Engineer: The target is a cyclase from the Terrabacteria group, or possibly one domain of it: MTFMLTRIQVGDYDAWKPMFDKDEPGARGSAKGYRILRSVDNPGEVTLLIEFASVDDAKVGRERLLASGVLDRFADKDLPKIVEEAEAHTY

The starting nanobody, numbered sequentially along its chain, is: EVQLVESGGGLVQPGGSLRLSCAASGVTSRIFAGGWFRQAPGKGREFVATHLTELGADRTNYADSVKGRFTISRDNAGNSVYLQMNSLRAEDTAVYYCLFISYDPYDDNNVYLYWGQGTQVTVSS

Modelled complex:
Amino acid sequence: MTFMLTRIQVGDYDAWKPMFDKDEPGARGSAKGYRILRSVDNPGEVTLLIEFASVDDAKVGRERLLASGVLDRFADKDLPKIVEEAEAHTY
Amino acid sequence: EVQLVESGGGLVQPGGSLRLSCAASGVTSRIFAGGWFRQAPGKGREFVATHLTELGADRTNYADSVKGRFTISRDNAGNSVYLQMNSLRAEDTAVYYCLFISYDPYDDNNVYLYWGQGTQVTVSS
Repeated sequence: MTFMLTRIQVGDYDAWKPMFDKDEPGARGSAKGYRILRSVDNPGEVTLLIEFASVDDAKVGRERLLASGVLDRFADKDLPKIVEEAEAHTY
Repeated sequence: EVQLVESGGGLVQPGGSLRLSCAASGVTSRIFAGGWFRQAPGKGREFVATHLTELGADRTNYADSVKGRFTISRDNAGNSVYLQMNSLRAEDTAVYYCLFISYDPYDDNNVYLYWGQGTQVTVSS
């Protein structure tokens, strides 16, 4: 599985979520799905895991996200990375 | 070393036009996006327009407040980005910053954002 991984301090999650849902950049246009992970100790910090079918699809999504400027408003963030699942296991 | 040279700002009356230019030099890898942001006094920096090259196709994006009035373009090499601003309004007054986004020349999992120094646009009678 291929993912675009992004960490953002969004502050107010409920205010941010509608912007994520709109996906005005079209960054998830070819995405297969996503998970939003919220920090337990800092609930305004989200980690986004957006699944794509390939590295190339993930790169297009990242290009759209970065070129749209929507991340510029967040000072505390990691720029998106393309990662692949090395292992998944259930205990 | 990467250098960005912005030009074309100035004072114009409402309804007038300006053309902003920004040229990047010293970038040794593919620039896949060029764009413009602006910051009015006392406000945060806001998105204006970008030109994105996707797998041999172009994609442009505009803020709603400028659609139909502003046009972004890039030269054939992609190292210069232009913003044609027509039907200017007082609320367009801001410092305009160009942006280029490129891949790392040796690791296309990394990207770099290059910001210009800003050019003042003032729309006033």

Analyst: The structures and every effect on binding are computed judgments about a modelled interface, not measurements.

Engineer: Is p.Asp108Ser, in the binder's CDR3, predicted to mature affinity?

Analyst: No, predicted affinity erodes, so the starting design remains the reference. Asp108 forms a salt bridge with target Lys59 and a backbone hydrogen bond to target Arg62. Serine cannot supply the charge, and the candidate has no reliable pose.

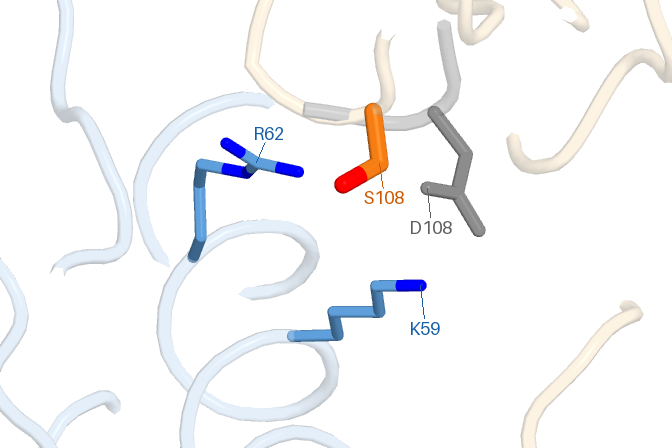
Binder p.Asp108Ser near target Lys59 and Arg62, with the old side chain gray, the new one orange and target residues blue. Dashes in these pictures mark polar contacts in a single prediction; the discussion ignores those that don't recur across predictions.

Engineer: Do p.Phe32His, p.Leu52His and p.Asp108Tyr together give a stronger or weaker predicted binder?

Analyst: Weaker, and it docks differently. In CDR1, His32 loses phenylalanine's contact with target Glu63. In CDR2, His52 shifts toward target Gly69 and Asp72, hydrogen bonding to the latter and to the backbone of Leu66 and Ala67. Tyr108 trades the salt bridge for packing on target Arg62 and Glu63. No substitution can be singled out.

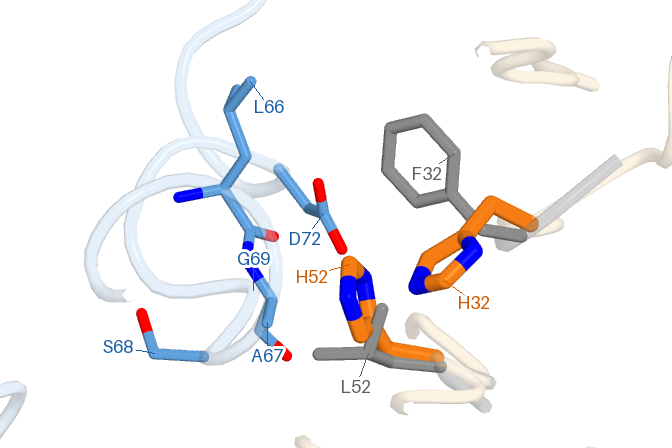
p.Leu52His and p.Phe32His near target Leu66, Ala67 and Asp72, with the old binder overlaid on the new pose.

Engineer: Good or bad for predicted binding: p.Val111Ile with p.Leu113Gln, in CDR3?

Analyst: Neither, so the reference stands. The longer Ile111 keeps valine's contact with target Leu66 and adds Arg62, while residue 113 only grazes the target either way.

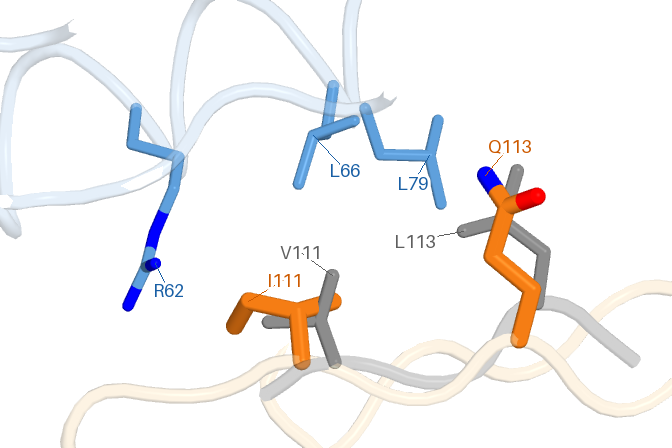
p.Val111Ile and p.Leu113Gln near target Arg62, Leu66 and Leu79.

Engineer: Does the candidate with p.Phe32His, p.Thr50Val and p.Tyr103Phe hold on more tightly?

Analyst: Seemingly not; its predicted grip loosens greatly, with no trustworthy pose. It removes the hydroxyls through which CDR2's Thr50 bonds to the target's Ala67 backbone and CDR3's Tyr103 bonds to Glu63. It also alters the ring resting on Glu63, so any of these could matter.

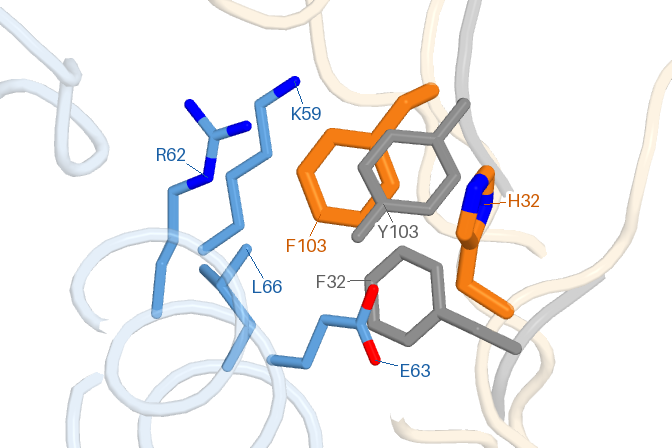
p.Tyr103Phe and p.Phe32His near target Arg62, Glu63 and Leu66.

Engineer: Would p.Ala57Ser with p.Val111Ile be expected to mature affinity?

Analyst: Yes, predicted affinity matures, and this becomes the reference. Ile111 again adds target Arg62 to Leu66, though binder Arg30 loses its salt bridge with target Glu63. CDR2 residue 57 has no lasting contact before or after. Since Ile111 earlier appears in a neutral pair, the credit stays shared.

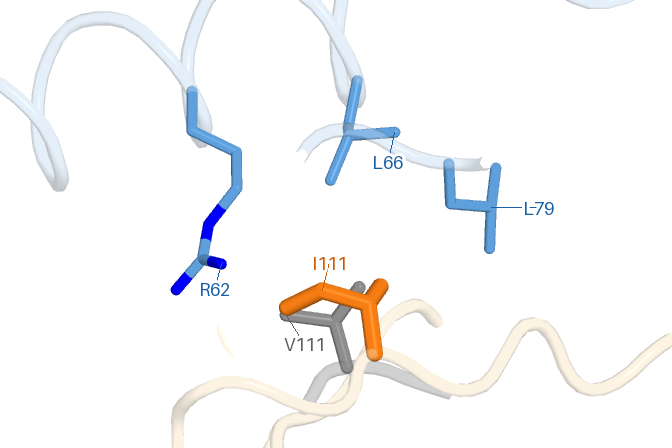
p.Val111Ile near target Arg62, Leu66 and Leu79.

Engineer: With p.Phe32Tyr, is the predicted binder stronger or weaker?

Analyst: Much weaker, with no dependable pose. Phe32 lies against Glu63 on the target's helix, and an added hydroxyl may be hard to fit or satisfy there.

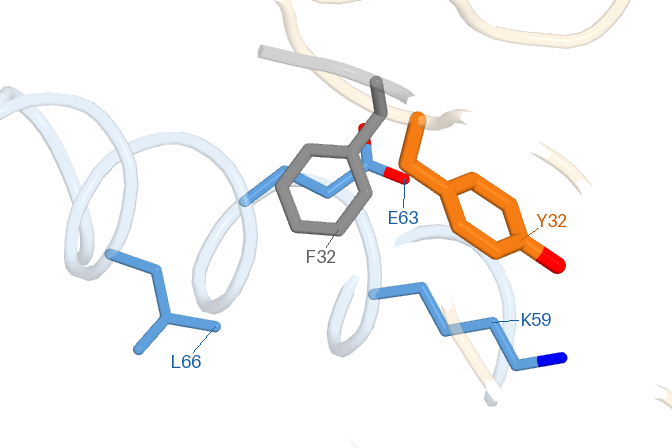
p.Phe32Tyr near target Lys59, Glu63 and Leu66.

Engineer: Is p.Asp108Ser good or bad for predicted binding on this reference?

Analyst: Good, and it is carried forward. Ser108 gives up the salt bridge with target Lys59 but keeps the backbone bond to Arg62. Binder Phe32, Asn109 and Ile111 gain packing on target Leu66, Lys81 and Leu79, respectively. Perhaps the loop settles better once Ser57 and Ile111 are present, since the same substitution hurts the starting design.

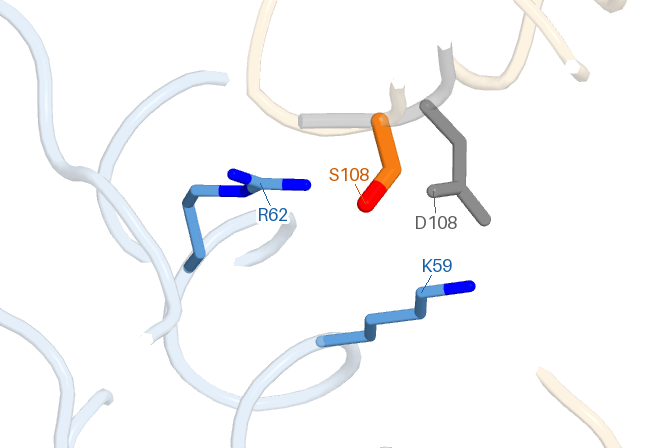
p.Asp108Ser near target Lys59 and Arg62.

Engineer: Do p.Glu54Gln, p.Ile101Ser and p.Ile111Asn tighten the hold?

Analyst: Seemingly not; the modelled grip is far looser and the pose changes. CDR2's Gln54 loses the salt bridge with target Arg64 and touches Ala67 instead. In CDR3, Ser101 leaves target Leu66, and Asn111 retains only Leu79. Losing both a charge pair and the nonpolar cover on Leu66 plausibly explains it.

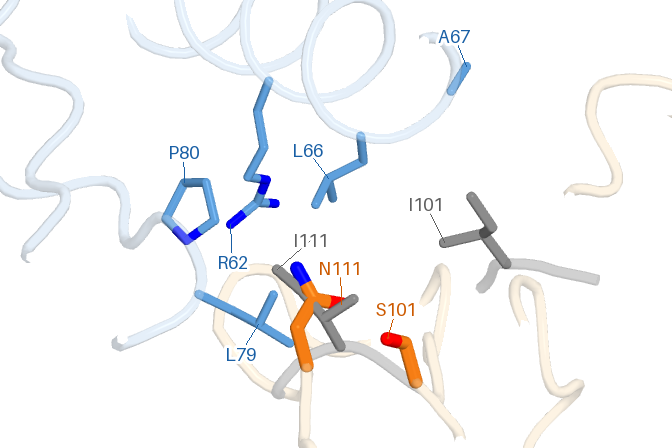
p.Ile111Asn and p.Ile101Ser near target Arg62, Leu66 and Leu79.

Engineer: Would p.Thr50Tyr with p.Arg59Trp, in CDR2, count as maturing in the predictions?

Analyst: No, computed affinity erodes. Tyr50 rests on target Ala67 and Ser68 but loses threonine's hydrogen bond. Trp59 still packs on target Arg64, without the like-charge pairing, but drops a bond to the Pro25 backbone. Binder Phe32 and Phe37 also lose contacts, suggesting that the bulky rings disturb the fit.

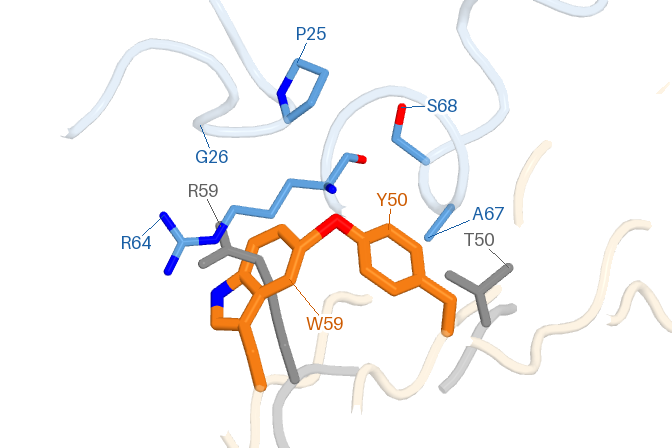
p.Thr50Tyr and p.Arg59Trp near target Pro25, Arg64, Ala67 and Ser68.

Engineer: Would you predict a stronger or weaker binder from p.Arg59Leu with p.Tyr103Asn?

Analyst: Neither; it is comparable and is not kept. Leu59 loses the bond to target Pro25 and only brushes Arg64, while Asn103 gives up packing on target Glu63. Relief of the repulsion between the two arginines might offset those losses.

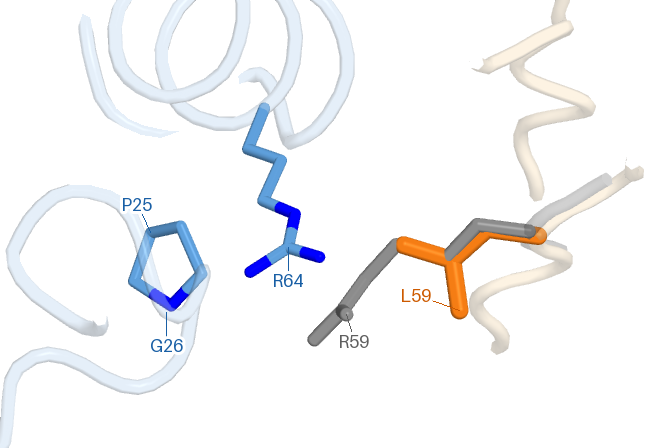
p.Arg59Leu near target Pro25 and Arg64.

Engineer: Good or bad for modelled binding: p.Asn109Gln, in CDR3?

Analyst: Very bad, and no convincing pose emerges. Asn109 hydrogen bonds to target Arg62 and the Ile82 backbone while packing on strand residues Lys81 and Ile82. Glutamine offers the same amide one carbon farther out, which probably overshoots these partners.

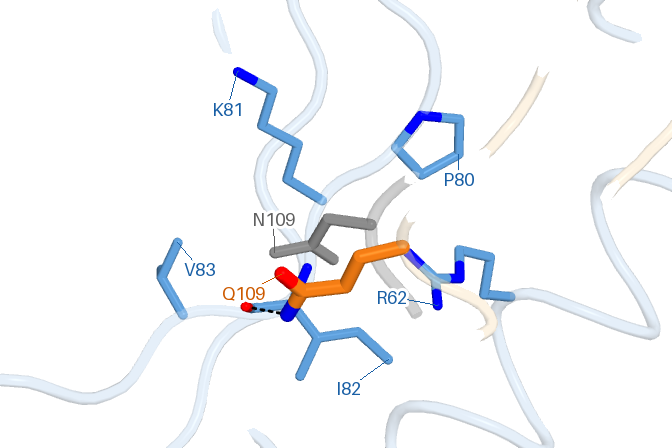
p.Asn109Gln near target Arg62, Lys81 and Ile82.

Engineer: Does the p.Leu52Phe and p.Ser108His candidate hold on more tightly?

Analyst: Seemingly not; its predicted grip stays similar, so the reference is unchanged. Phe52 keeps target Arg64 and Ala67 but leaves Glu63. His108 keeps the backbone bond and packs on target Lys59. Binder Glu54 and Leu55 reach target Val60 while binder Arg59 loses contacts, so gains and losses may cancel.

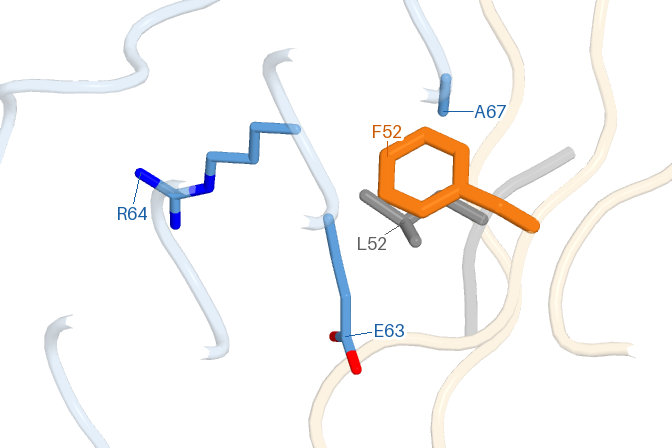
p.Leu52Phe near target Glu63, Arg64 and Ala67.

Engineer: Are p.Arg30Gly and p.Ile101Lys together expected to mature affinity?

Analyst: No, predicted affinity erodes sharply and the pose is uncertain. In CDR1, glycine removes Arg30's salt bridge with target Glu63, which is present again in this reference. Lysine puts a charge where Ile101 meets target Leu66. That mismatch looks likelier, as an earlier reference does without the bridge, but it is not isolated.

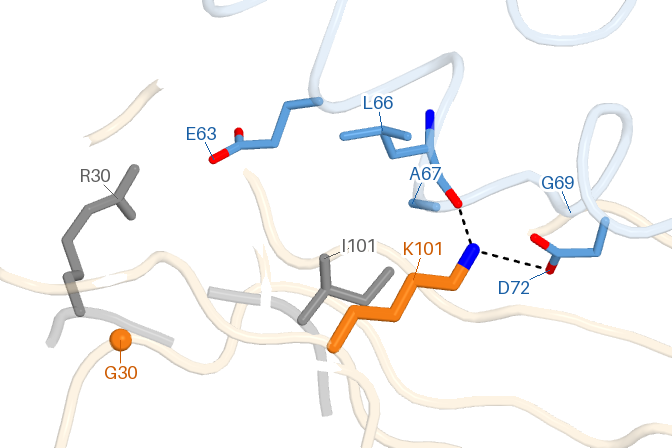
p.Ile101Lys and p.Arg30Gly near target Glu63 and Leu66.

Engineer: Stronger or weaker in the predictions: p.Arg59Ile, p.Ile101Phe and p.Asn109Leu?

Analyst: Weaker. Ile59 scarcely reaches target Arg64, and Phe101 stays on Leu66. Leu109 packs on target Ile82 and bonds to Arg62 through its backbone, but lacks asparagine's amide and the bond to Ile82. Framework Arg45 also loses its salt bridge with target Asp72. These polar losses may contribute.

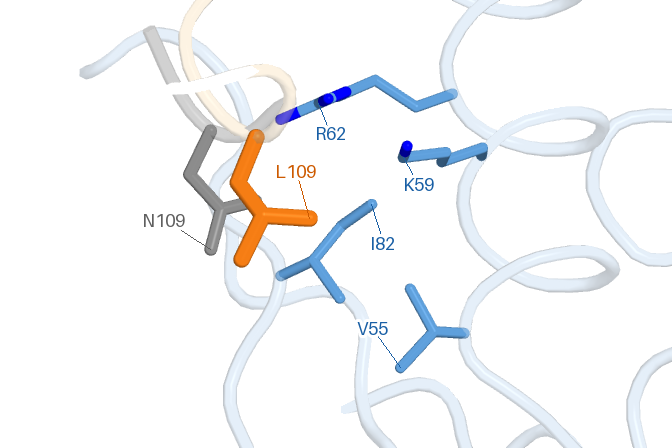
p.Asn109Leu near target Arg62 and Ile82, with the old binder overlaid on the new pose.

Engineer: Is p.Tyr103Arg good or bad for computed binding?

Analyst: Very bad. Tyr103 packs on target Glu63, but the arginine sits near target Lys59 instead of pairing with that acid. Binder Phe32 and Phe37 lose contacts too. Repulsion seems a likelier cause than losing the ring, since neutral Asn103 is tolerated alongside Leu59.

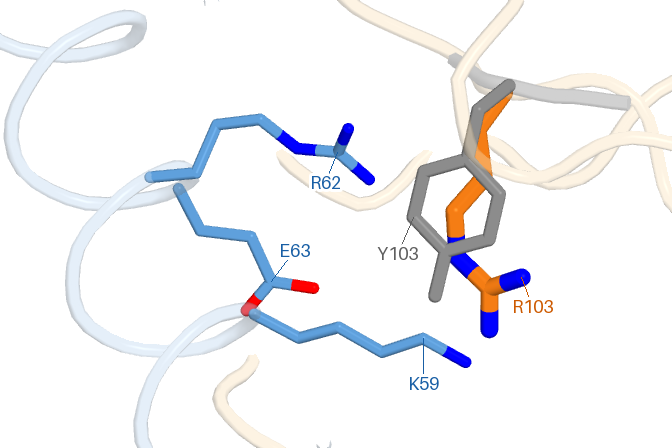
p.Tyr103Arg near target Lys59, Arg62 and Glu63.

Engineer: Does the candidate with p.Leu52Tyr, p.Ser102Ala and p.Leu113Gln grip more tightly?

Analyst: Seemingly yes in the predictions, and it becomes the reference. Tyr52 packs on target Arg64 and Ala67, leaving Glu63. Binder Glu54 gains target Val60 and framework Asn61 bonds to the target's Ala67 backbone, though binder Arg59 loses contacts. In CDR3, residue 102 stays clear of the target and Gln113 just skims Leu79.

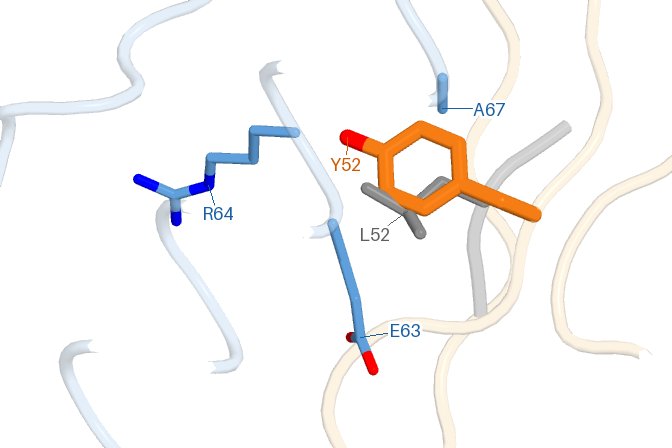
p.Leu52Tyr near target Glu63, Arg64 and Ala67.

Engineer: Would the reversion p.Tyr52Leu be predicted to mature affinity?

Analyst: No, predicted affinity falls steeply. Leucine regains target Glu63, but the new Glu54 and Asn61 contacts vanish, as does a bond from binder Ser108 to target Arg62. This isolates Tyr52 as important in this background, perhaps through how it seats its neighbours.

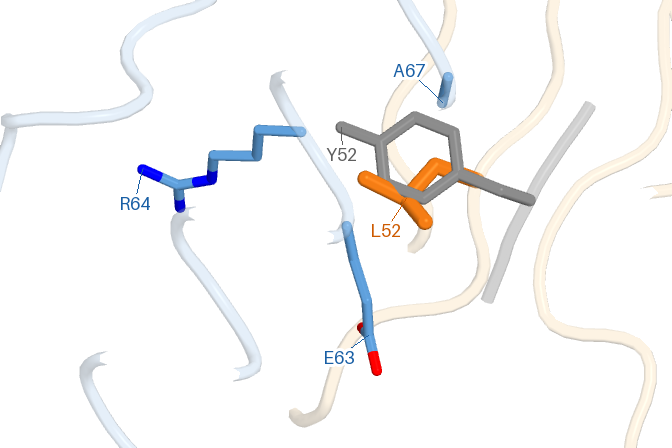
p.Tyr52Leu near target Glu63, Arg64 and Ala67.

Engineer: With p.Asn109Asp, is the predicted binder stronger or weaker?

Analyst: Much weaker. Asp109 forms a salt bridge with target Arg62 and keeps Lys81 and the Ile82 backbone bond. However, it loses packing on Ile82, and binder Arg45 and Asn61 lose their links to target Asp72 and Ala67. The local contacts hardly explain so large a drop, though partly burying a charge may be costly.

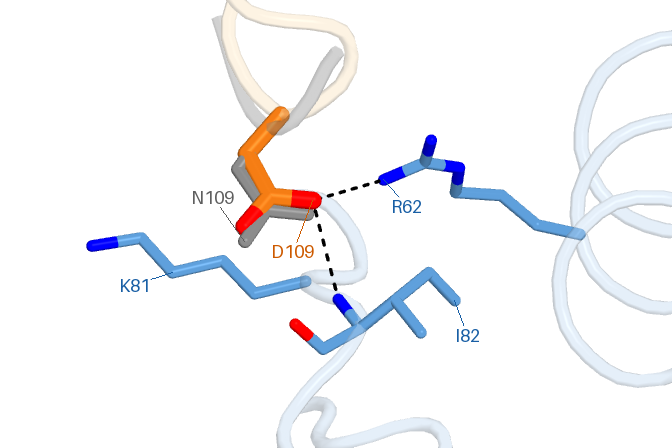
p.Asn109Asp near target Arg62, Lys81 and Ile82.

Engineer: Which design comes out best overall?

Analyst: The one carrying p.Leu52Tyr, p.Ala57Ser, p.Ser102Ala, p.Asp108Ser, p.Val111Ile and p.Leu113Gln. It has a confidently modelled interface and is predicted to bind far better than the start: EVQLVESGGGLVQPGGSLRLSCAASGVTSRIFAGGWFRQAPGKGREFVATHYTELGSDRTNYADSVKGRFTISRDNAGNSVYLQMNSLRAEDTAVYYCLFIAYDPYDSNNIYQYWGQGTQVTVSS

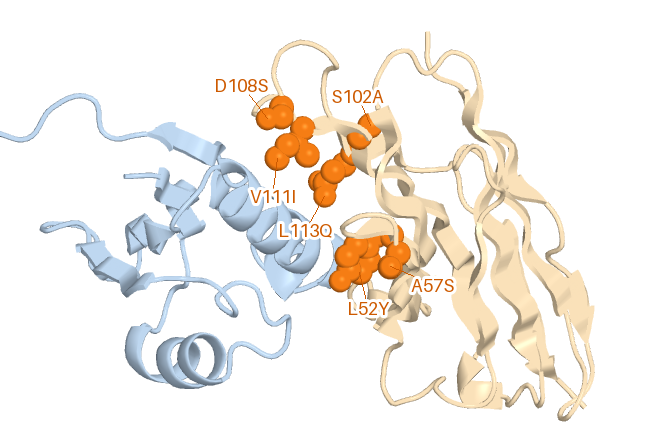
The whole final complex, with the target pale blue, the binder pale orange and side chains differing from the start as orange spheres.

Engineer: What does this target want from a binder?

Analyst: The predictions favor covering its helix from Val60 to Ser68, while reaching Asp72 and the strand at Lys81 and Ile82. Around target Leu66, they favor nonpolar side chains: binder Phe32, Ile101 and Ile111. Along target Arg64 and Ala67, they favor binder Tyr52, with Thr50 and Asn61 bonding to the backbone. Between target Arg62 and Ile82, they favor the short, neutral amide of binder Asn109, next to Ser108 once Ser57 and Ile111 are in place. Binder Glu54 and Arg45 supply salt bridges to target Arg64 and Asp72.

The clearest things to avoid are tyrosine at binder position 32, arginine at 103, a longer or charged residue at 109, and a return to leucine at 52. Combined substitutions also caution against polar residues at 101 and 111 and paired bulky rings at 50 and 59. A salt bridge alone is no guarantee: the predictions improve on losing one at 108, in a suitable background, and worsen on gaining one at 109.